Engineer: The target is a MarR family transcriptional regulator from Pseudanabaena: MDTSPTANSSLSSSIGSSIGSSIASSRISHHICANRILDVVPAVMRCIHAEVRQQKSTCLTIPQLRSLDFLKTNAGVSLAELADYLGISSASASTMIERLVQKELVTRTVDPNLKRQVILNLTASGEEHLQQVLQETSDRLADKLEQITLEQILQLINGLGELHQIFMGCGVDPRVVSPIRRISSR

The starting binder is a nanobody: EVQLQASGGGLVQAGGSLRLSCAASGSIIGIFEMAWYRQSPGKERELVAKSVYTRITYADSVKGRFTISNDAAKNTVDLQMNSLKPEDTAVYYCNAKQGGFFTGGGTVKEVWGQGTQVTVSS

Predicted complex (target, then binder):
């Protein structure tokens, strides 16, 4: 969004500034897009989080779902690592994990050979819950998208692809789980 | 978990064509990239083509000869290989990258399919 250029209403400088405006206009377009991202993305995330919270069947909070998602890609995680990831205290993480264990969504085990190291892993039930939440959320987003035409949906998909390309590496913690057996057999 | 099933390899004469297909199944929400890689004997695995939503990238050695296409409804990615050359002989692997939604895409899981042999005779 332009922050209040009055170049169109300038009395004596409008001719000279239009040539300079073509170059400045390119940089202004980047700022307009950046401001649109700042305006829209948080609103979309707020709506998505609201849809997740309305799913009473899971009874999981967003931090709990973030924990399941983190464990899906990071096997054998300590409580301290999870707390650091979530940006919360170890005491808060411990309380939250106990509830996830009680729901059988996470296992908490101790390696007897490593002495007192507590290892957290996602269960099959935890993965299934996560998938169900994502599927229902996707369905509700699709319902909202019925408000626009197919052409607009295709334009939106392309625009989202551009955003993904630009930002996919920002702040990423690259704990990538690779199948070791497949690597060794190739 | 995501599983990738690749098919379509085989033996073909130089100048010929093959179509490889890869189907993703399982917990597929969050897949943002599907790709084809290849590995010739004694060489490292290299990217052939990838698709990130609607954006497609090809290795220079295959541009104009290979075409990648997606079918989001079937969760498949195909590689049409035309004007095949003996140097295209390799094991071809399908690959997918999946982001964690609640991590904001901050965690990425990579999945490999089984290789399929493509052999181009001169």
């Amino acid at each position: 969004m332009d922050t209040s250029p009055t170049a169109n209403s300038s009395l004596s400088s409008s001719i000279g500034s239009s040539i300079g405006s073509s170059i400045a206009s390119s940089r202004i377009s980047h700022h307009i897009c950046a401001n649109r991202i700042l305006d829209v993305v948080p609103a979309v995330m707020r709506c998505i989080h609201a849809e997740v919270r309305q799913q009473k069947s899971t009874c999981l909070t967003i931090p709990q779902l973030r924990s399941l998602d983190f464990l899906k890609t990071n096997a054998g995680v300590s409580l301290a690592e999870l707390a650091d990831y979530l940006g919360i205290s170890s005491a808060s993480a411990s309380t939250m994990i106990e509830r996830l264990v009680q729901k059988e969504l996470v296992t908490r085990t101790v390696d007897p050979n490593l002495k007192r190291q507590v290892i957290l892993n996602l269960t099959a039930s935890g993965e299934e819950h996560l998938q169900q939440v994502l599927q229902e959320t996707s369905d509700r987003l699709a319902d909202k998208l019925e408000q626009i035409t197919l052409e607009q949906i295709l334009q939106l998909i392309n625009g989202l692809g551009e955003l993904h390309q630009i930002f996919m590496g920002c702040g990423v913690d690259p704990r990538v789980v690779s199948p070791i057996r497949r690597i060794s057999s190739r | 978990e995501v599983q990738l099933q690749a098919s379509g390899g085989g033996l073909v004469q130089a100048g010929g064509s093959l179509r490889l297909s890869c189907a993703a199944s399982g917990s597929i929400i969050g897949i943002f990239e599907m790709a084809w890689y290849r590995q010739s004997p004694g060489k490292e695995r290299e990217l052939v083509a990838k698709s990130v939503y609607t954006r497609i990238t090809y290795a220079d050695s295959v541009k104009g000869r290979f075409t990648i296409s997606n079918d989001a409804a079937k969760n498949t990615v195909d590689l049409q290989m035309n004007s095949l050359k003996p140097e295209d002989t390799a094991v071809y692997y399908c690959n997918a990258k999946q982001g964690g939604f609640f991590t904001g895409g901050g965690t990425v899981k990579e999945v490999w399919g089984q290789g399929t042999q493509v052999t181009v005779s001169s």

Where do they meet?

Analyst: On a largely helical surface. The binder's CDR3 loop sets Phe101 and Phe102 among target Ile48, Leu65, Asp69 and Leu134, while CDR1 reaches target Gln131 and CDR2 meets Gly161 and His164. Numbering is sequential along each chain, not by an antibody scheme. All structures and effects on binding are computed, not measured.

Engineer: Call the best design so far the incumbent. Does G100V/G105D hurt its binding?

Analyst: Yes, predicted binding falls. Binder Gly100 only grazes target Asp69, and Gly105 has no stable partner. The variant cannot be placed confidently, perhaps because the loop needs glycine's flexibility.

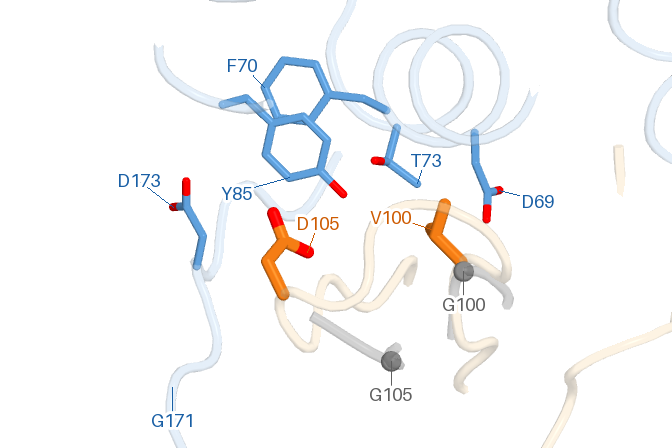
G100V/G105D overlaid on the incumbent's pose near target Asp69 and Thr73, with old side chains gray, new ones orange and target residues blue. In every panel, a dashed line is a polar contact in that particular model; the text counts only contacts that most of the models share.

Engineer: Is F102W/G105S an upgrade?

Analyst: Yes, a predicted upgrade, and both swaps stay. Binder Trp102 keeps phenylalanine's contacts with target Leu65, Arg66 and Asp69, sheds others as the pose shifts, and hydrogen-bonds to His49, which its ring NH makes possible. Binder Ser105 adds a hydrogen bond to target His164, so either swap may contribute.

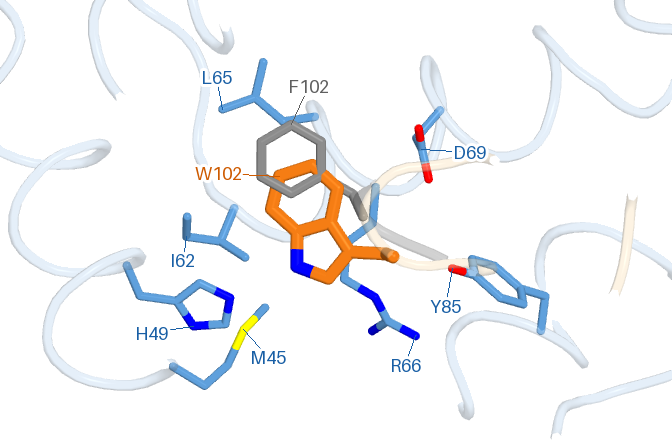
F102W among target His49, Leu65, Arg66 and Asp69.

Engineer: Would E33F/K109Q raise or lower binding?

Analyst: Lower it sharply, by prediction, with no reliable pose. Binder Glu33 has no lasting contact and Lys109 only skims target Lys72, Thr73 and Glu127, so contacts don't explain the drop.

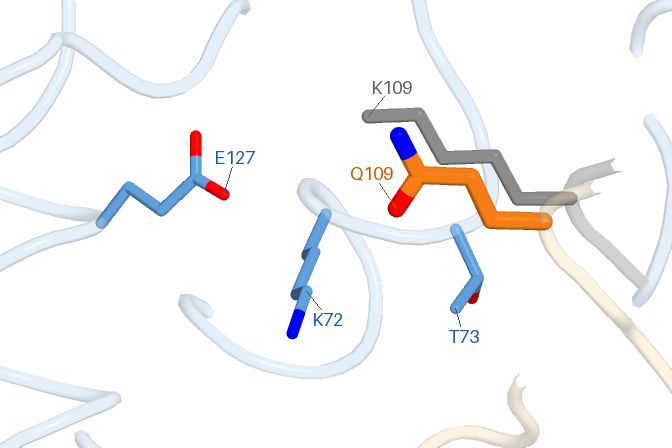
K109Q beside target Lys72, Thr73 and Glu127.

Engineer: Does G26T/Y53R/G100L hurt?

Analyst: Yes, modelled binding suffers badly, and placement becomes uncertain. Binder Tyr53 lies against target Gly161 and His164, a patch that may suit a ring better than a flexible cation. Two lightly touching glycines also go, so the cause isn't isolated.

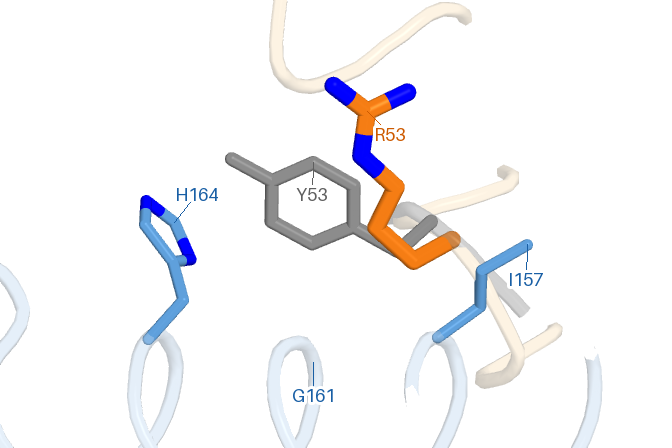
Y53R overlaid on the incumbent's pose near target Gly161 and His164.

Engineer: Is Y53W/V108S an improvement?

Analyst: Yes, it is predicted to bind better and becomes the incumbent. In a shifted pose, binder Trp53 covers target Leu160 as well as Gly161 and His164, plausibly thanks to its broader ring. Binder Ser108 just brushes target Thr73, where valine had no steady contact, and binder Phe32 gains target Met168.

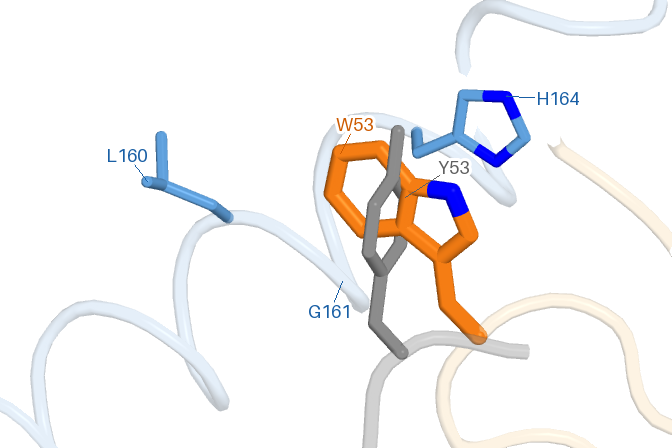
Y53W against target Leu160, Gly161 and His164.

Engineer: Would F32W/S105L strengthen or weaken binding?

Analyst: Neither; expected binding is about the same, so the incumbent stays. Binder Trp32 meets target His164 and Met168 just as phenylalanine does. Leu105 packs there more than the binder's serine does, without evident net benefit.

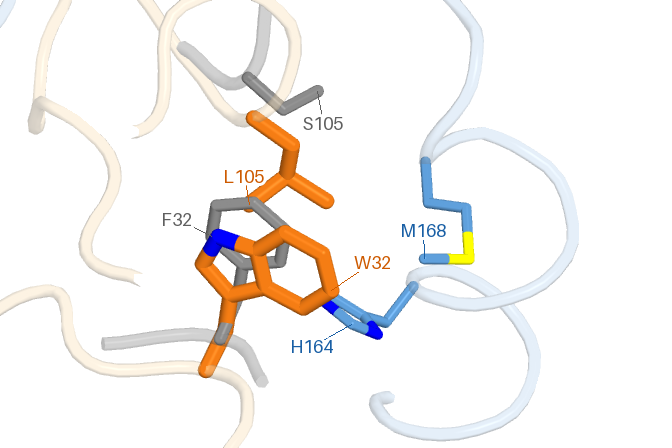
F32W/S105L beside target His164 and Met168.

Engineer: Does V52L/F101S/T107R hurt?

Analyst: Yes, severely in the prediction, leaving no trustworthy pose. It alters binder Val52, which touches target Met168, removes the Phe101 ring from target Met45, Ile48 and Leu134, and replaces the threonine bonded to target Thr73. Serine seems ill suited to that greasy patch, though any of the three could matter.

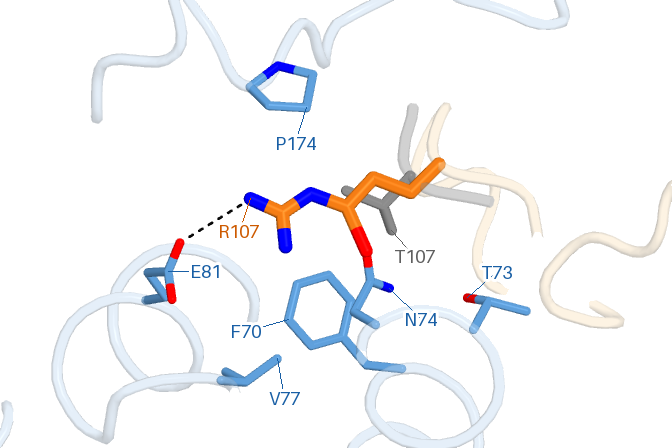
T107R near target Phe70, Thr73 and Asn74.

Engineer: Is S27R/F32L an upgrade?

Analyst: No, a steep predicted downgrade, without a dependable placement. Binder Ser27 fits against target Glu127 and Gln131, where arginine may be too bulky despite its complementary charge. Leucine may also cover target His164 and Met168 less well than the binder's Phe32.

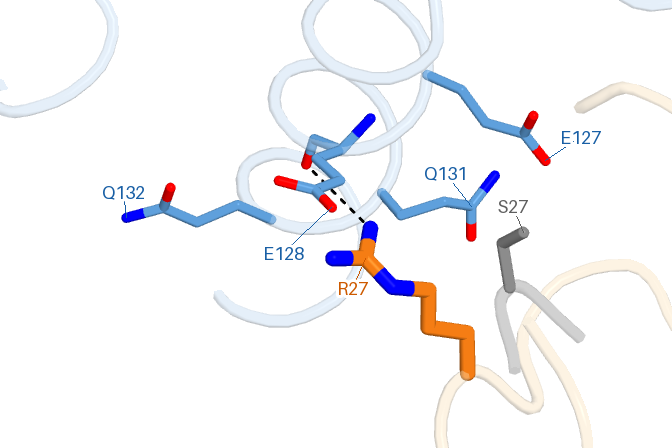
S27R near target Glu127 and Gln131.

Engineer: Would I29F/G100Y raise or lower binding?

Analyst: Lower it greatly, the model suggests, and no clear pose emerges. Binder Ile29 rests on target Gln131, Leu134 and Gln135, while Gly100 hardly touches anything. Still, every variant replacing that glycine so far loses its pose, hinting at a backbone requirement.

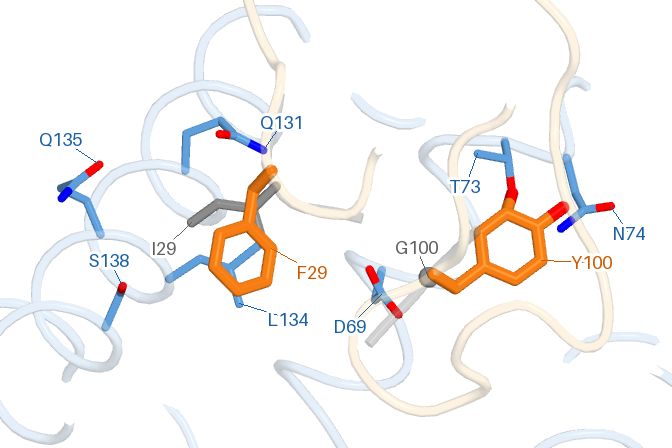
I29F/G100Y near target Asp69, Thr73, Gln131 and Leu134.

Engineer: Does G99N/S108D hurt?

Analyst: Yes, computed binding plunges, and the pose is unresolved. Binder Gly99 and Ser108 only brush the target around Thr73, so lost contacts explain little. The loop's shape may be disturbed.

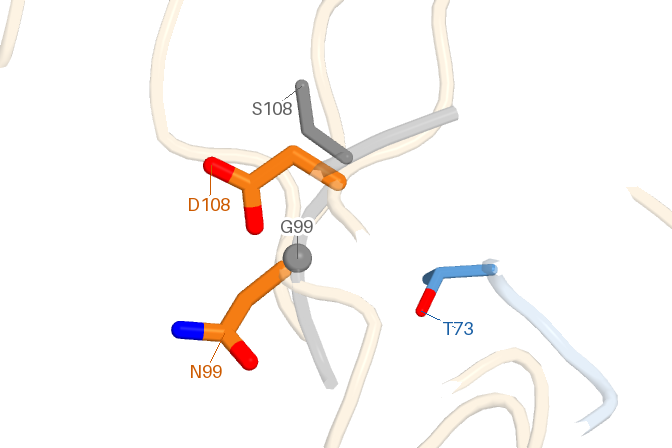
G99N/S108D overlaid on the incumbent's pose near target Thr73.

Engineer: Is S105D/K109R a step up?

Analyst: No, a predicted sideways move, and it isn't kept. Binder Arg109 trades lysine's contact with target Thr73 for Lys72 and a salt bridge to Glu127. Binder Asp105 bonds to the backbone of target Gly169. These added contacts bring no net gain.

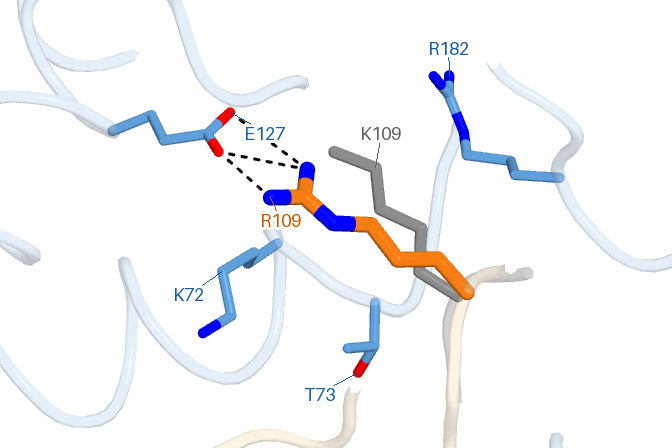
K109R near target Lys72, Thr73 and Glu127.

Engineer: Which way would I29E/T107K/K109S move binding?

Analyst: Down, by prediction. Binder Glu29 keeps a backbone bond to target Lys72 but loses isoleucine's packing around Leu134, which presumably prefers a nonpolar neighbor. Binder Lys107 gives up the hydrogen bond to target Thr73, which the short Ser109 scarcely reaches.

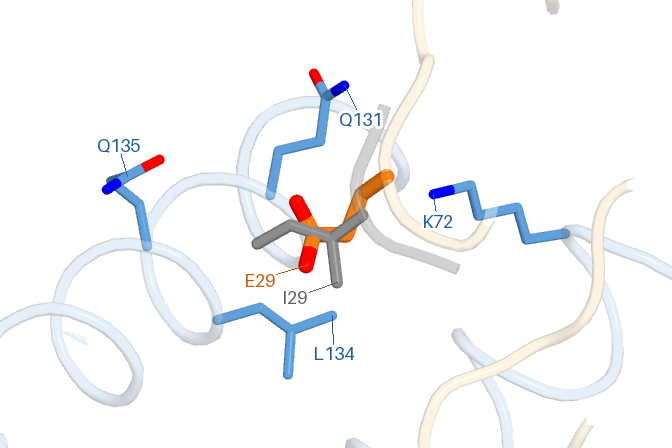
I29E near target Lys72, Gln131 and Leu134.

Engineer: Does F101W/T107Y hurt?

Analyst: Yes, it is expected to weaken binding. Binder Trp101 loses target Met45 while gaining Val52 and Thr137. Binder Tyr107 reaches target Phe70 and Val172, but now holds Thr73 through its backbone. Larger rings apparently touch more without fitting better.

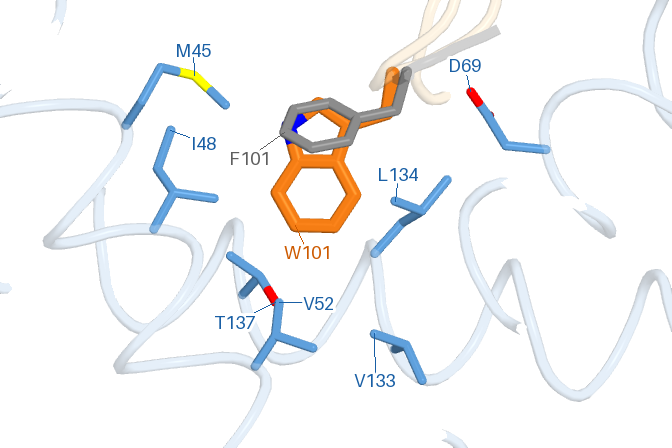
F101W among target Met45, Ile48, Val52 and Leu134.

Engineer: Is I28T/K109R an upgrade?

Analyst: Yes, a modelled upgrade, and both carry forward. Binder Arg109 again forms a salt bridge to target Glu127, while Thr28, like the isoleucine before it, merely grazes target Gln131. The bridge is a tempting explanation, but it gave no net gain alongside S105D, so the accompanying swap seems to matter.

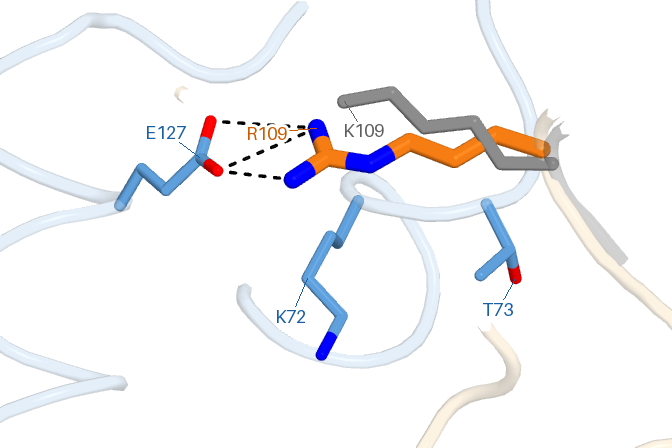
K109R beside target Lys72, Thr73 and Glu127.

Engineer: Would G26D/S27P/W102Y raise or lower binding?

Analyst: Lower it substantially, as modelled. Binder Pro27 lacks the hydroxyl for serine's hydrogen bond to target Glu127, and binder Tyr102 loses target His49 and Leu65. Both losses plausibly count, while the binder's Asp26 remains peripheral.

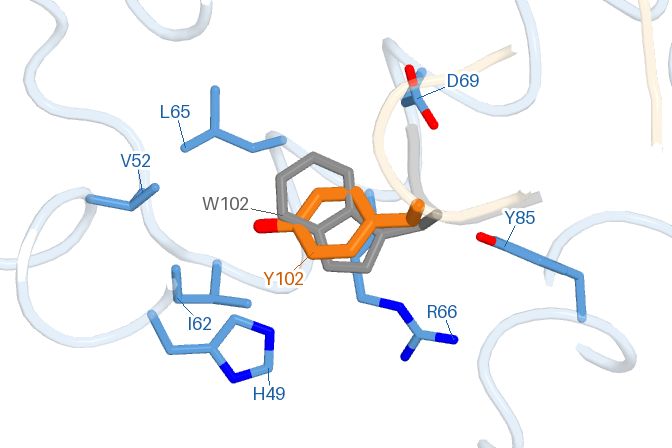
W102Y among target His49, Leu65, Arg66 and Asp69.

Engineer: Does W102F/R109H hurt?

Analyst: Yes, predicted binding drops heavily and the pose moves. Binder Phe102 still packs against target Leu65 and Arg66 but cannot hydrogen-bond to His49. Binder His109, shorter and mostly neutral, loses the salt bridge to target Glu127.

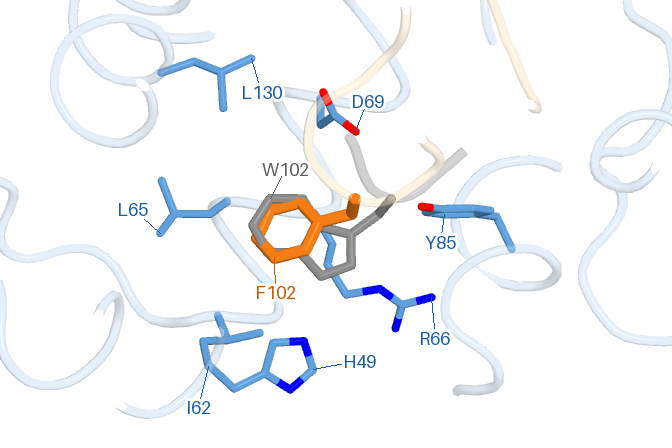
W102F among target His49, Ile62, Leu65 and Arg66.

Engineer: Is I29F/F101L/T107S an upgrade?

Analyst: Yes, computed binding improves, making it the incumbent. Binder Phe29 and Leu101 pack against fewer residues than their predecessors but both keep target Leu134. The Phe29 backbone bonds to target Lys72 and Gln131, and binder Ser107 bonds to target Asn74 as well as Thr73. No single swap can take the credit, though G100Y now looks the likelier culprit in I29F/G100Y.

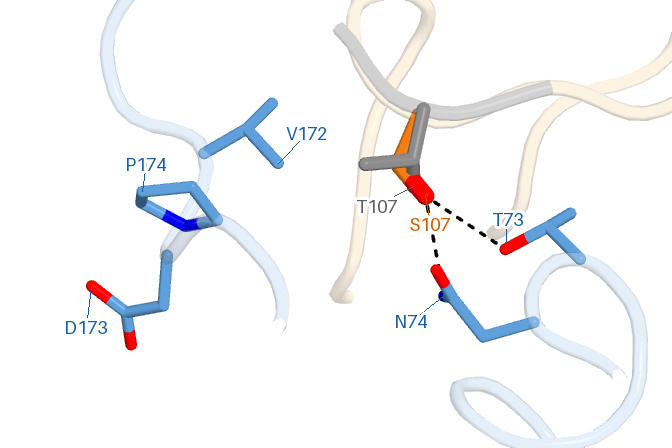
T107S beside target Thr73 and Asn74.

Engineer: Which design is best overall?

Analyst: That one, predicted to bind far better than the start. It carries I28T/I29F/Y53W/F101L/W102 in place of Phe102, along with G105S/T107S/V108S/K109R: EVQLQASGGGLVQAGGSLRLSCAASGSTFGIFEMAWYRQSPGKERELVAKSVWTRITYADSVKGRFTISNDAAKNTVDLQMNSLKPEDTAVYYCNAKQGGLWTGSGSSREVWGQGTQVTVSS

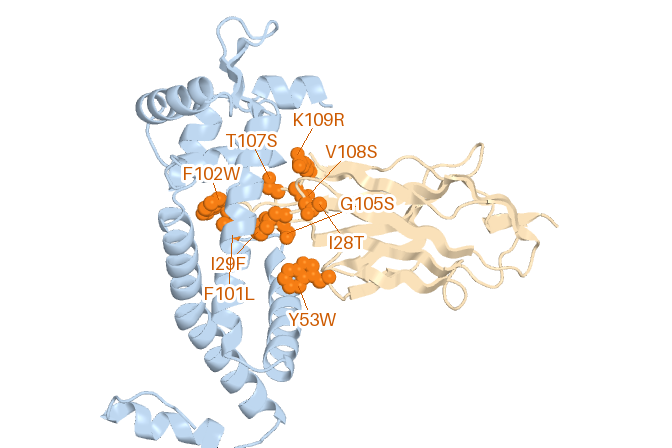
The final complex, with the target pale blue, the binder pale orange and changed side chains as orange spheres.

Engineer: What does this target want from a binder?

Analyst: The predictions favor a CDR3 whose backbone grips target Asp69, with a hydrophobic residue at binder 101 against target Leu134 and tryptophan at 102 bonding to target His49. They favor aromatics at binder 32 and 53 around target His164, and a nonpolar side chain at binder 29. Small hydroxyl residues suit binder 105 and 107, though 105 is tolerant, and arginine at 109 pairs with target Glu127.

They disfavor replacing binder Gly99 or Gly100, shrinking Trp102, or placing charge at 29, serine at 101, bulk at 107, or arginine or proline at 27. Every swap comes with others, so these preferences remain inferences.